# Tuning an antibody Fv against a Syntrophomonadaceae spore coat protein

The target is a spore coat protein, or possibly one domain of it, from a Syntrophomonadaceae bacterium. The site is a mostly helical surface that mixes small hydrophobic patches with charged and polar side chains.

Target sequence: MRKLSQNEVLALNSLLRMEVNGLAISKAVVRAVGDDKLKEMTEAGISTTESRIQGMQQFLAENQIVSGGIQ

Starting Fv: VH: EVQLVESGGGLVKPGGSLRLSCAASGFTISYYNMHWVRQTPEKRLEWVATIFAPEGNTYFPDSVKGRFTISRDNAKNSLYLQMNSLRAEDTAVYYCARQPSAYDDDYGFALGVWGQGTTVTVSS VL: DIVMTQTPLSLSVTPGQPASISCKSSQRLVLVDGKNQLNWYLQKPGQSPQLLIYYASNRVSGVPDRFSGSGSGTDFTLKISRVEAEDVGVYYCMQSLTLSPTFGGGTKVEIK

Computed backbone of the complex, before any changes:
Amino acid sequence: MRKLSQNEVLALNSLLRMEVNGLAISKAVVRAVGDDKLKEMTEAGISTTESRIQGMQQFLAENQIVSGGIQ
Amino acid sequence: EVQLVESGGGLVKPGGSLRLSCAASGFTISYYNMHWVRQTPEKRLEWVATIFAPEGNTYFPDSVKGRFTISRDNAKNSLYLQMNSLRAEDTAVYYCARQPSAYDDDYGFALGVWGQGTTVTVSS
Amino acid sequence: DIVMTQTPLSLSVTPGQPASISCKSSQRLVLVDGKNQLNWYLQKPGQSPQLLIYYASNRVSGVPDRFSGSGSGTDFTLKISRVEAEDVGVYYCMQSLTLSPTFGGGTKVEIK
């Protein structure tokens, strides 16, 4: 495992905030959507965003374990 | 209304193969991240596979990576777990599970819907 | 992987008395929105696991209010204020923060 630079940590946190905020907006929007096709597209987008958030958290967890422990 | 039903479990010898099925009803499986979780005889719960919507990227723990494959058939609204090179330690009850959608209560990344499980026994 | 440590392994509780279950994670489970990705499940005898608590403290609709989840960061607790016969089973915590979700070892709750 490698240590992330300060800039890399800031960039990852910024991306996480954007993805999490976008997810909240998408969830609110999908409840207002009436068209079945647009609903399907929005739900697929939500799932993709969820996988990206968990993927970034996995990457952070892998680096935080190394960075936070005795290295 | 939302339901997951697993099938395909059974007795198999070490080194053998088994394919588990999970039939989904009440929702469209391709829009959800889907998982397989197993419960060992010691009652430990272990995640074993994930397939993400919509592109179908898959993830596995090291314990099964290279031996298990997860897939779905959108036309049949079904999820599959192909298990190869089975070992005694793969003996478990296998559950399929679904992450929530925005149309359900917002349970975050929790596993809100579980099937009833199908038993896999790997022994000589 | 994030290690989830659950204590005790079992509880034998007189009906109507409280129960408390601890779950500790090897890393913080908070997402940048402030929500802890910690979930509690109950597996009643002969049944599949069912979700009780999400975001560490939010009850699933239909779960009695005698169940309460608390904690943040790495230390989490599930409390049952008055244990009833239907609460018998094995309780599991789970982190769902990462691509590799992990479970605690389980706490068996029995009525004595």

Binder residues are marked HC (heavy chain) or LC (light chain), and unmarked residues belong to the target. Numbering runs sequentially along each chain. All structures and effects on binding here are computed, not measured.

## Trial 1: Tryptophan in place of LC Val32

With tryptophan in place of LC Val32, the predicted interface is worse than that of the starting design, our current lead. This CDR-L1 valine nestles against target Leu16, Arg17 and Val20. The variant cannot be placed reliably, so crowding by the much larger indole is only a plausible explanation. Valine stays.

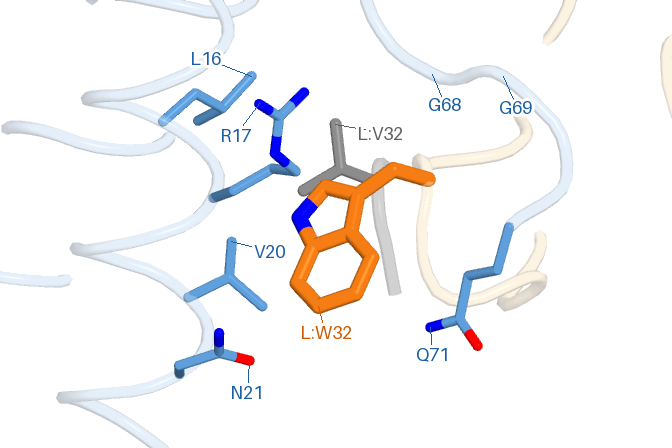
Tryptophan (orange) in place of LC Val32 (gray), with target residues including Leu16, Arg17 and Val20 in blue. Here and below, any dashes link polar atoms that lie close in one sampled model; some don't hold up in repeat predictions, and the text doesn't count them.

## Trial 2: Tyrosine in place of HC Asp104

If you put tyrosine in place of HC Asp104, predicted binding drops sharply. The aspartate, in CDR-H3, only grazes target Arg31, and the variant has no trustworthy bound structure. So faint a contact doesn't explain so large a loss, though the charge may matter for loop shape. The mutation is dropped.

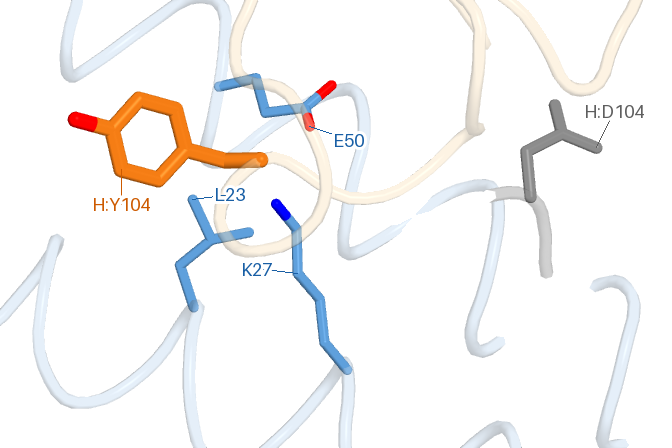
Tyrosine in place of HC Asp104, laid onto the earlier design's pose, with target Leu23, Lys27 and Glu50.

## Trial 3: Tyrosine in place of LC Leu31

The short version for tyrosine in place of LC Leu31: weaker predicted binding. From CDR-L1, the leucine reaches target Val20, Ile53 and Gln57, a largely nonpolar patch. Where tyrosine would sit is uncertain, but a rigid, flat ring may fit there less well than a compact branched chain. Leucine is retained.

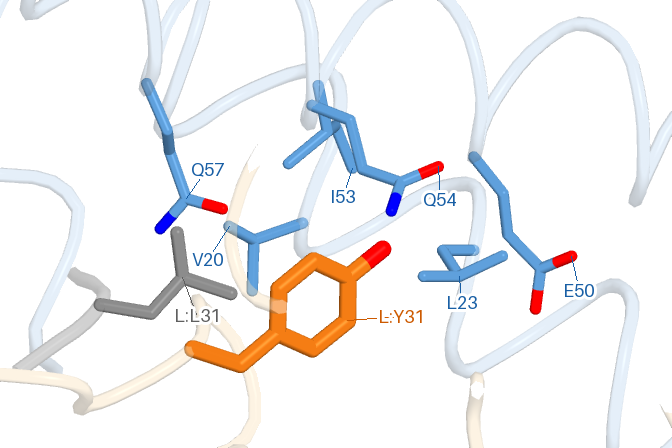
Tyrosine in place of LC Leu31, with target residues including Val20, Ile53 and Gln57.

## Trial 4: Asparagine in place of LC Leu97

After putting asparagine in place of LC Leu97, the modelled affinity is much lower. This CDR-L3 leucine lies against target Gln57. An amide could in principle hydrogen-bond to glutamine, but no dependable arrangement emerges. Since the two side chains are similar in shape, lost nonpolar surface is a reasonable suspect. The current lead stands.

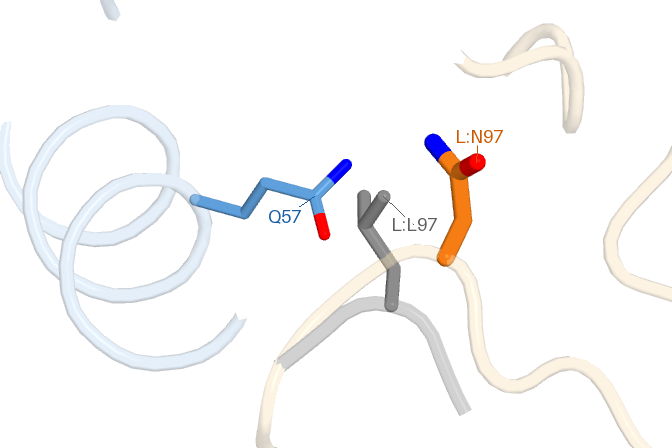
Asparagine in place of LC Leu97, with target Gln57.

## Trial 5: Aspartate in place of LC Leu97

Within the binder, aspartate in place of LC Leu97 greatly decreases the expected affinity. Leucine's packing against target Gln57 has no clear replacement, as the variant's position is unresolved. A carboxylate is costly to shield from water, although neutral asparagine also fares badly, so charge is probably not the whole story. Aspartate is discarded.

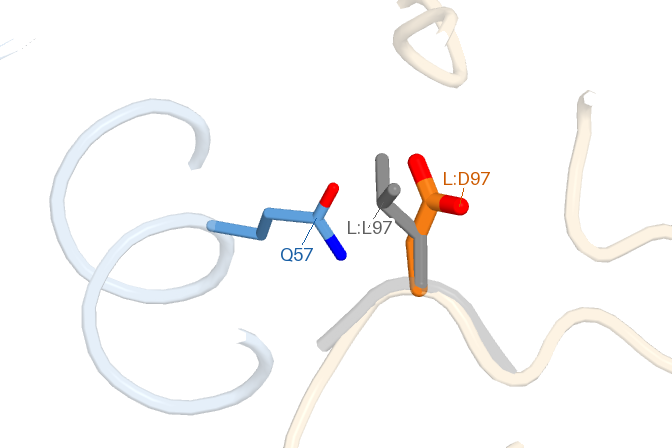
Aspartate in place of LC Leu97, with target Gln57.

## Trial 6: Lysine in place of LC Leu31

Lysine in place of LC Leu31 is worth a look, because it severely impairs predicted binding. It brings a charged amine to the position facing target Val20, Ile53 and Gln57, and no convincing complex results. The valine and isoleucine offer nothing to compensate a buried charge, which may be why lysine does worse than tyrosine. Leucine stays.

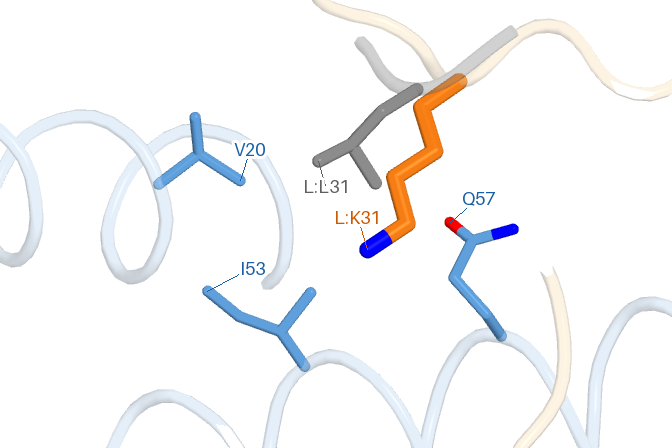
Lysine in place of LC Leu31, laid onto the earlier design's pose, with target Val20, Ile53 and Gln57.

## Trial 7: Arginine in place of LC Thr98

With arginine in place of LC Thr98, the computed interface is worse than the current lead's. The CDR-L3 threonine both touches and hydrogen-bonds to target Gln58. Arginine's contacts cannot be read with confidence, but its long side chain may overshoot a partner that a short residue reaches easily. Threonine is kept.

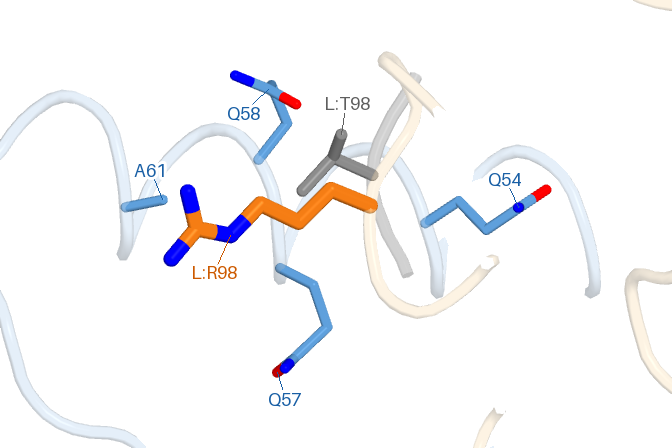
Arginine in place of LC Thr98, with target Gln54, Gln57, Gln58 and Ala61.

## Trial 8: Isoleucine in place of HC Ala102

If you put isoleucine in place of HC Ala102, predicted binding stays about where it is. The CDR-H3 alanine rests on target Lys27 and makes a backbone hydrogen bond to Arg31. Isoleucine meets Val30 and Glu43 instead, while HC Tyr103 gains a hydrogen bond to Glu43. It looks like an even trade, and the mutation is not carried forward.

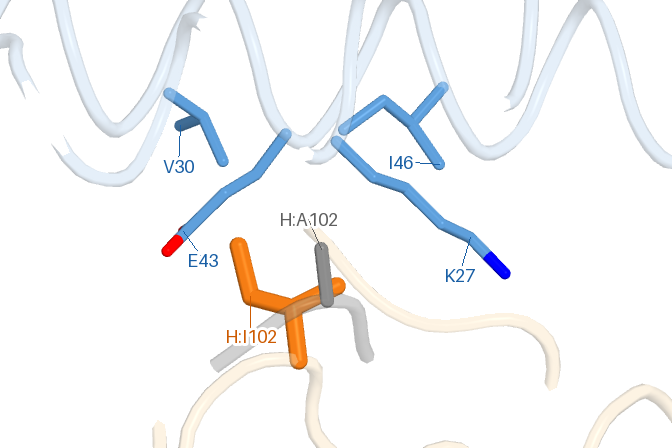
Isoleucine in place of HC Ala102, with target Lys27, Val30, Glu43 and Ile46.

## Trial 9: Glycine in place of LC Ser100

The short version for glycine in place of LC Ser100: little or no predicted change. The CDR-L3 serine hydrogen-bonds through its backbone to target Gln58, whereas glycine holds no consistent contact. That bond seems dispensable, perhaps because neighbouring residues also engage Gln58. The current lead keeps serine.

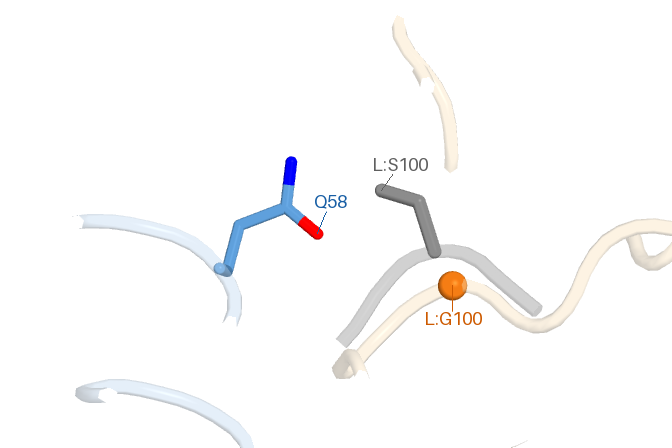
Glycine in place of LC Ser100, with target Gln58.

## Trial 10: Serine in place of LC Leu97

After putting serine in place of LC Leu97, the computed affinity is far lower. The variant has no well-defined binding geometry, and serine offers little to replace leucine's contact with target Gln57. Together with asparagine and aspartate, this suggests a need for hydrophobic bulk, either to cover the glutamine or to support the loop. Leucine remains.

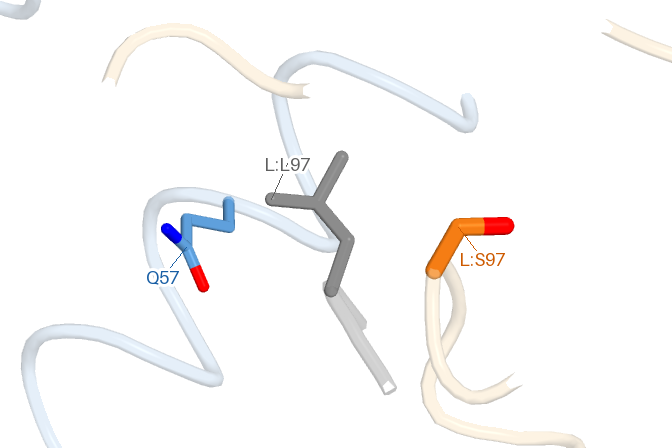
Serine in place of LC Leu97, with target Gln57.

## Trial 11: Phenylalanine in place of LC Leu31

Phenylalanine in place of LC Leu31 decreases the binder's predicted affinity. How the ring would meet target Val20, Ile53 and Gln57 is unclear. Because it loses ground even without tyrosine's hydroxyl, hydrophobicity alone appears insufficient, and leucine's size and shape probably count too. The mutation is set aside.

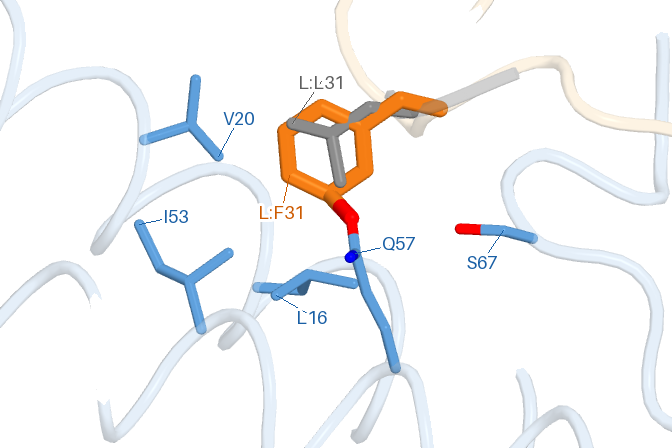
Phenylalanine in place of LC Leu31, with target residues including Val20, Ile53 and Gln57.

## Trial 12: Leucine in place of HC Phe52

Leucine in place of HC Phe52 is worth a look, because it improves predicted binding. Both side chains sit against target Ser51 from CDR-H2, so the differences lie elsewhere. HC Asn33 gains a hydrogen bond to Ser51, HC Gln99 gains one to Gln54, and HC Phe109 reaches Leu23, while LC Leu99 loses its packing against Gln58. The smaller residue may let the heavy chain settle closer. This variant becomes the current lead.

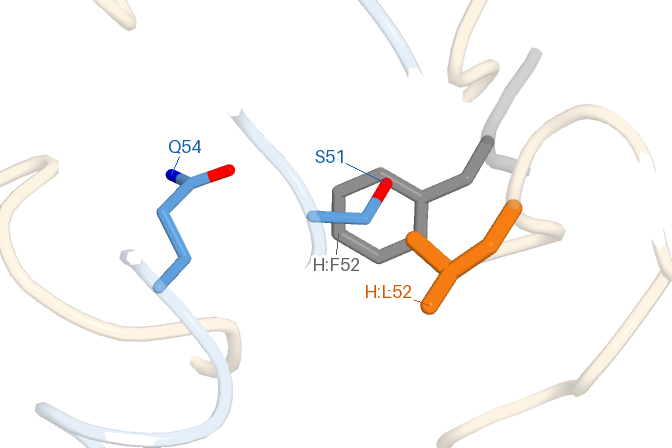
Leucine in place of HC Phe52, with target Ser51 and Gln54.

## Trial 13: Isoleucine in place of LC Leu99

With isoleucine in place of LC Leu99, the modelled interface is roughly as good as the current lead's. The CDR-L3 leucine covers target Gln54 and Gly55 and makes a backbone hydrogen bond to Gln58. Isoleucine keeps Gln54, loses Gly55, and packs against Gln58 without that bond. The differences apparently cancel, and leucine stays.

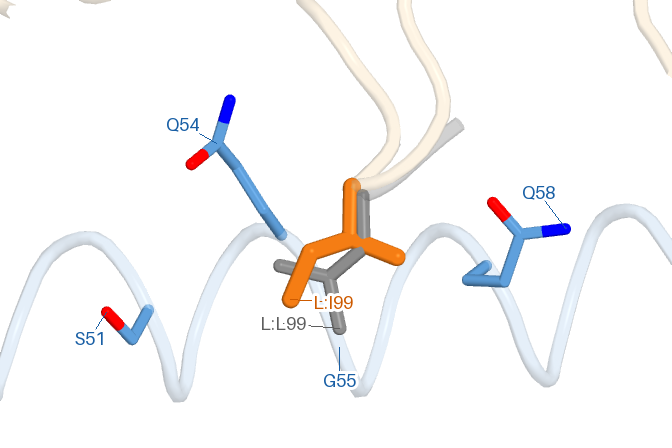
Isoleucine in place of LC Leu99, with target Ser51, Gln54, Gly55 and Gln58.

## Trial 14: Serine in place of HC Ala102

If you put serine in place of HC Ala102, predicted binding goes up. In the current lead the alanine only brushes target Glu43, and serine makes no persistent contact, so the contacts don't account for the gain. A small polar residue may simply suit this part of CDR-H3. The serine joins HC Leu52 in the current lead.

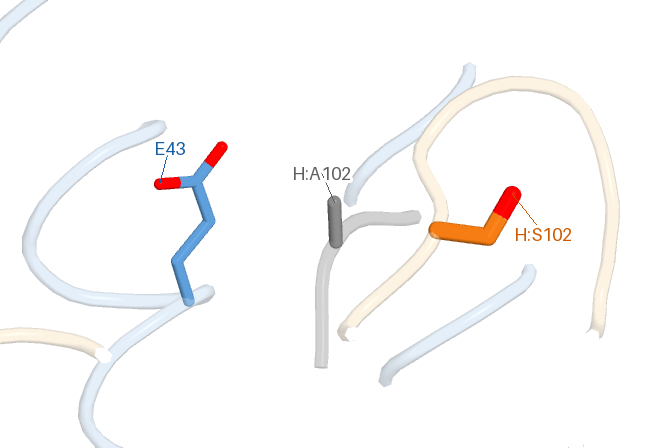
Serine in place of HC Ala102, with target Glu43.

## Trial 15: Tryptophan in place of LC Asp33

The short version for tryptophan in place of LC Asp33: worse predicted binding. Tryptophan keeps this CDR-L1 position's contact with target Val20 and adds a hydrogen bond to Gln57. LC Leu97 also gains a backbone bond to Gln57, and LC Leu31 picks up Leu60.

However, LC Leu31 loses Ile53, LC Val32 loses Val20, and LC Gln27 no longer packs against Ala61. The indole seems to displace packing that is worth more than the new contacts. Aspartate is retained.

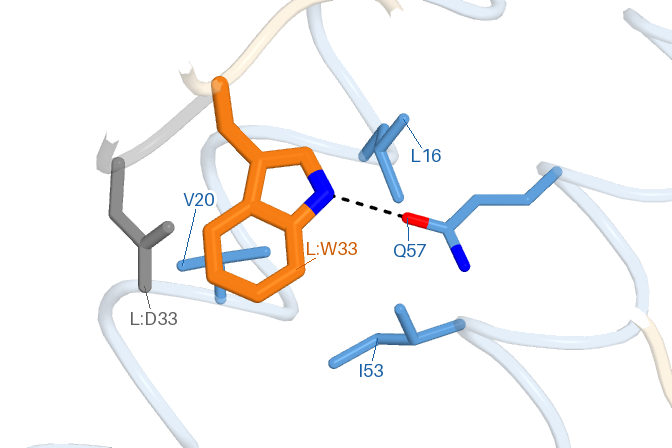
Tryptophan in place of LC Asp33, with target Leu16, Val20, Ile53 and Gln57.

## Trial 16: Arginine in place of HC Gln99

After putting arginine in place of HC Gln99, the predicted affinity is higher. The CDR-H3 glutamine hydrogen-bonds to target Glu50 and Gln54. Arginine gives up Gln54 but forms salt bridges with both Glu43 and Glu50, lies against Ile46, and hydrogen-bonds to Ser47 and the Glu43 backbone.

HC Ser102 now also bonds to Glu43, through both backbone and side chain. A long, positively charged residue between two carboxylates plausibly explains the gain, and the mutation is kept.

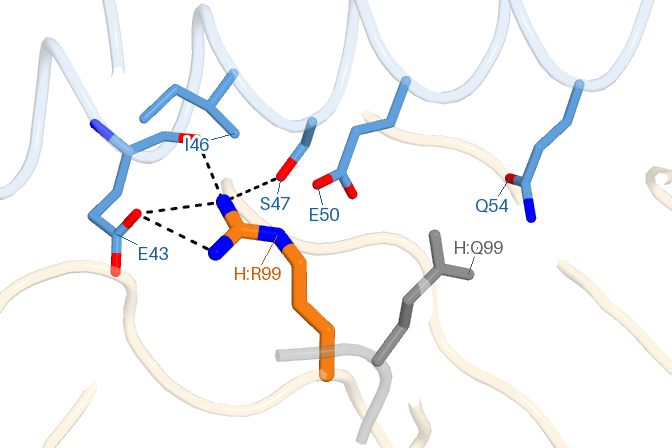
Arginine in place of HC Gln99, with target Glu43, Ile46, Ser47, Glu50 and Gln54.

## What this target wants from a binder

The best design overall carries HC Leu52, HC Arg99 and HC Ser102. It is predicted to bind far better than the start, with moderate confidence in the modelled interface.

Final Fv: VH: EVQLVESGGGLVKPGGSLRLSCAASGFTISYYNMHWVRQTPEKRLEWVATILAPEGNTYFPDSVKGRFTISRDNAKNSLYLQMNSLRAEDTAVYYCARRPSSYDDDYGFALGVWGQGTTVTVSS VL: DIVMTQTPLSLSVTPGQPASISCKSSQRLVLVDGKNQLNWYLQKPGQSPQLLIYYASNRVSGVPDRFSGSGSGTDFTLKISRVEAEDVGVYYCMQSLTLSPTFGGGTKVEIK

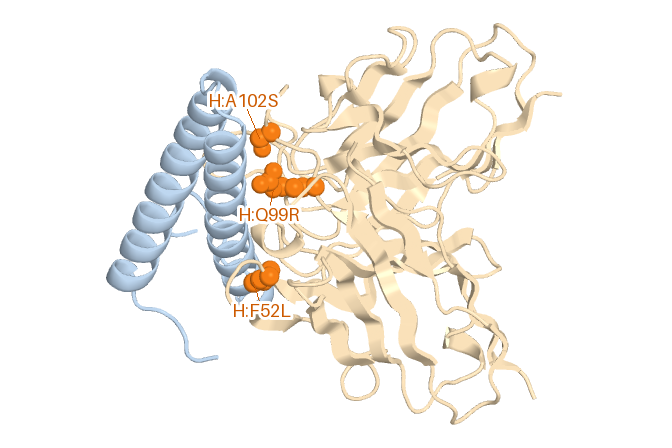
The whole final complex, with the target pale blue, the binder pale orange and the side chains that differ from the start as orange spheres.

On the heavy chain, the predictions favor arginine at HC 99 to pair with target Glu43 and Glu50, leucine over phenylalanine at HC 52 beside Ser51, and serine at HC 102. HC Tyr31, HC Tyr103 and HC Phe109 supply aromatic packing, and HC Asp106 pairs with Lys27, though no trial tests these four.

On the light chain, they favor aliphatic side chains: LC Leu31 and LC Val32 around target Val20, and LC Leu97 against Gln57. Threonine is preferred to arginine at LC 98 beside Gln58, while LC 99 and LC 100 tolerate the modest changes tried.

The predictions argue against aromatic bulk at LC 31 to 33, lysine at LC 31, small polar or acidic residues at LC 97, and tyrosine at HC 104. Added positive charge is favored only where it finds acidic partners on the target.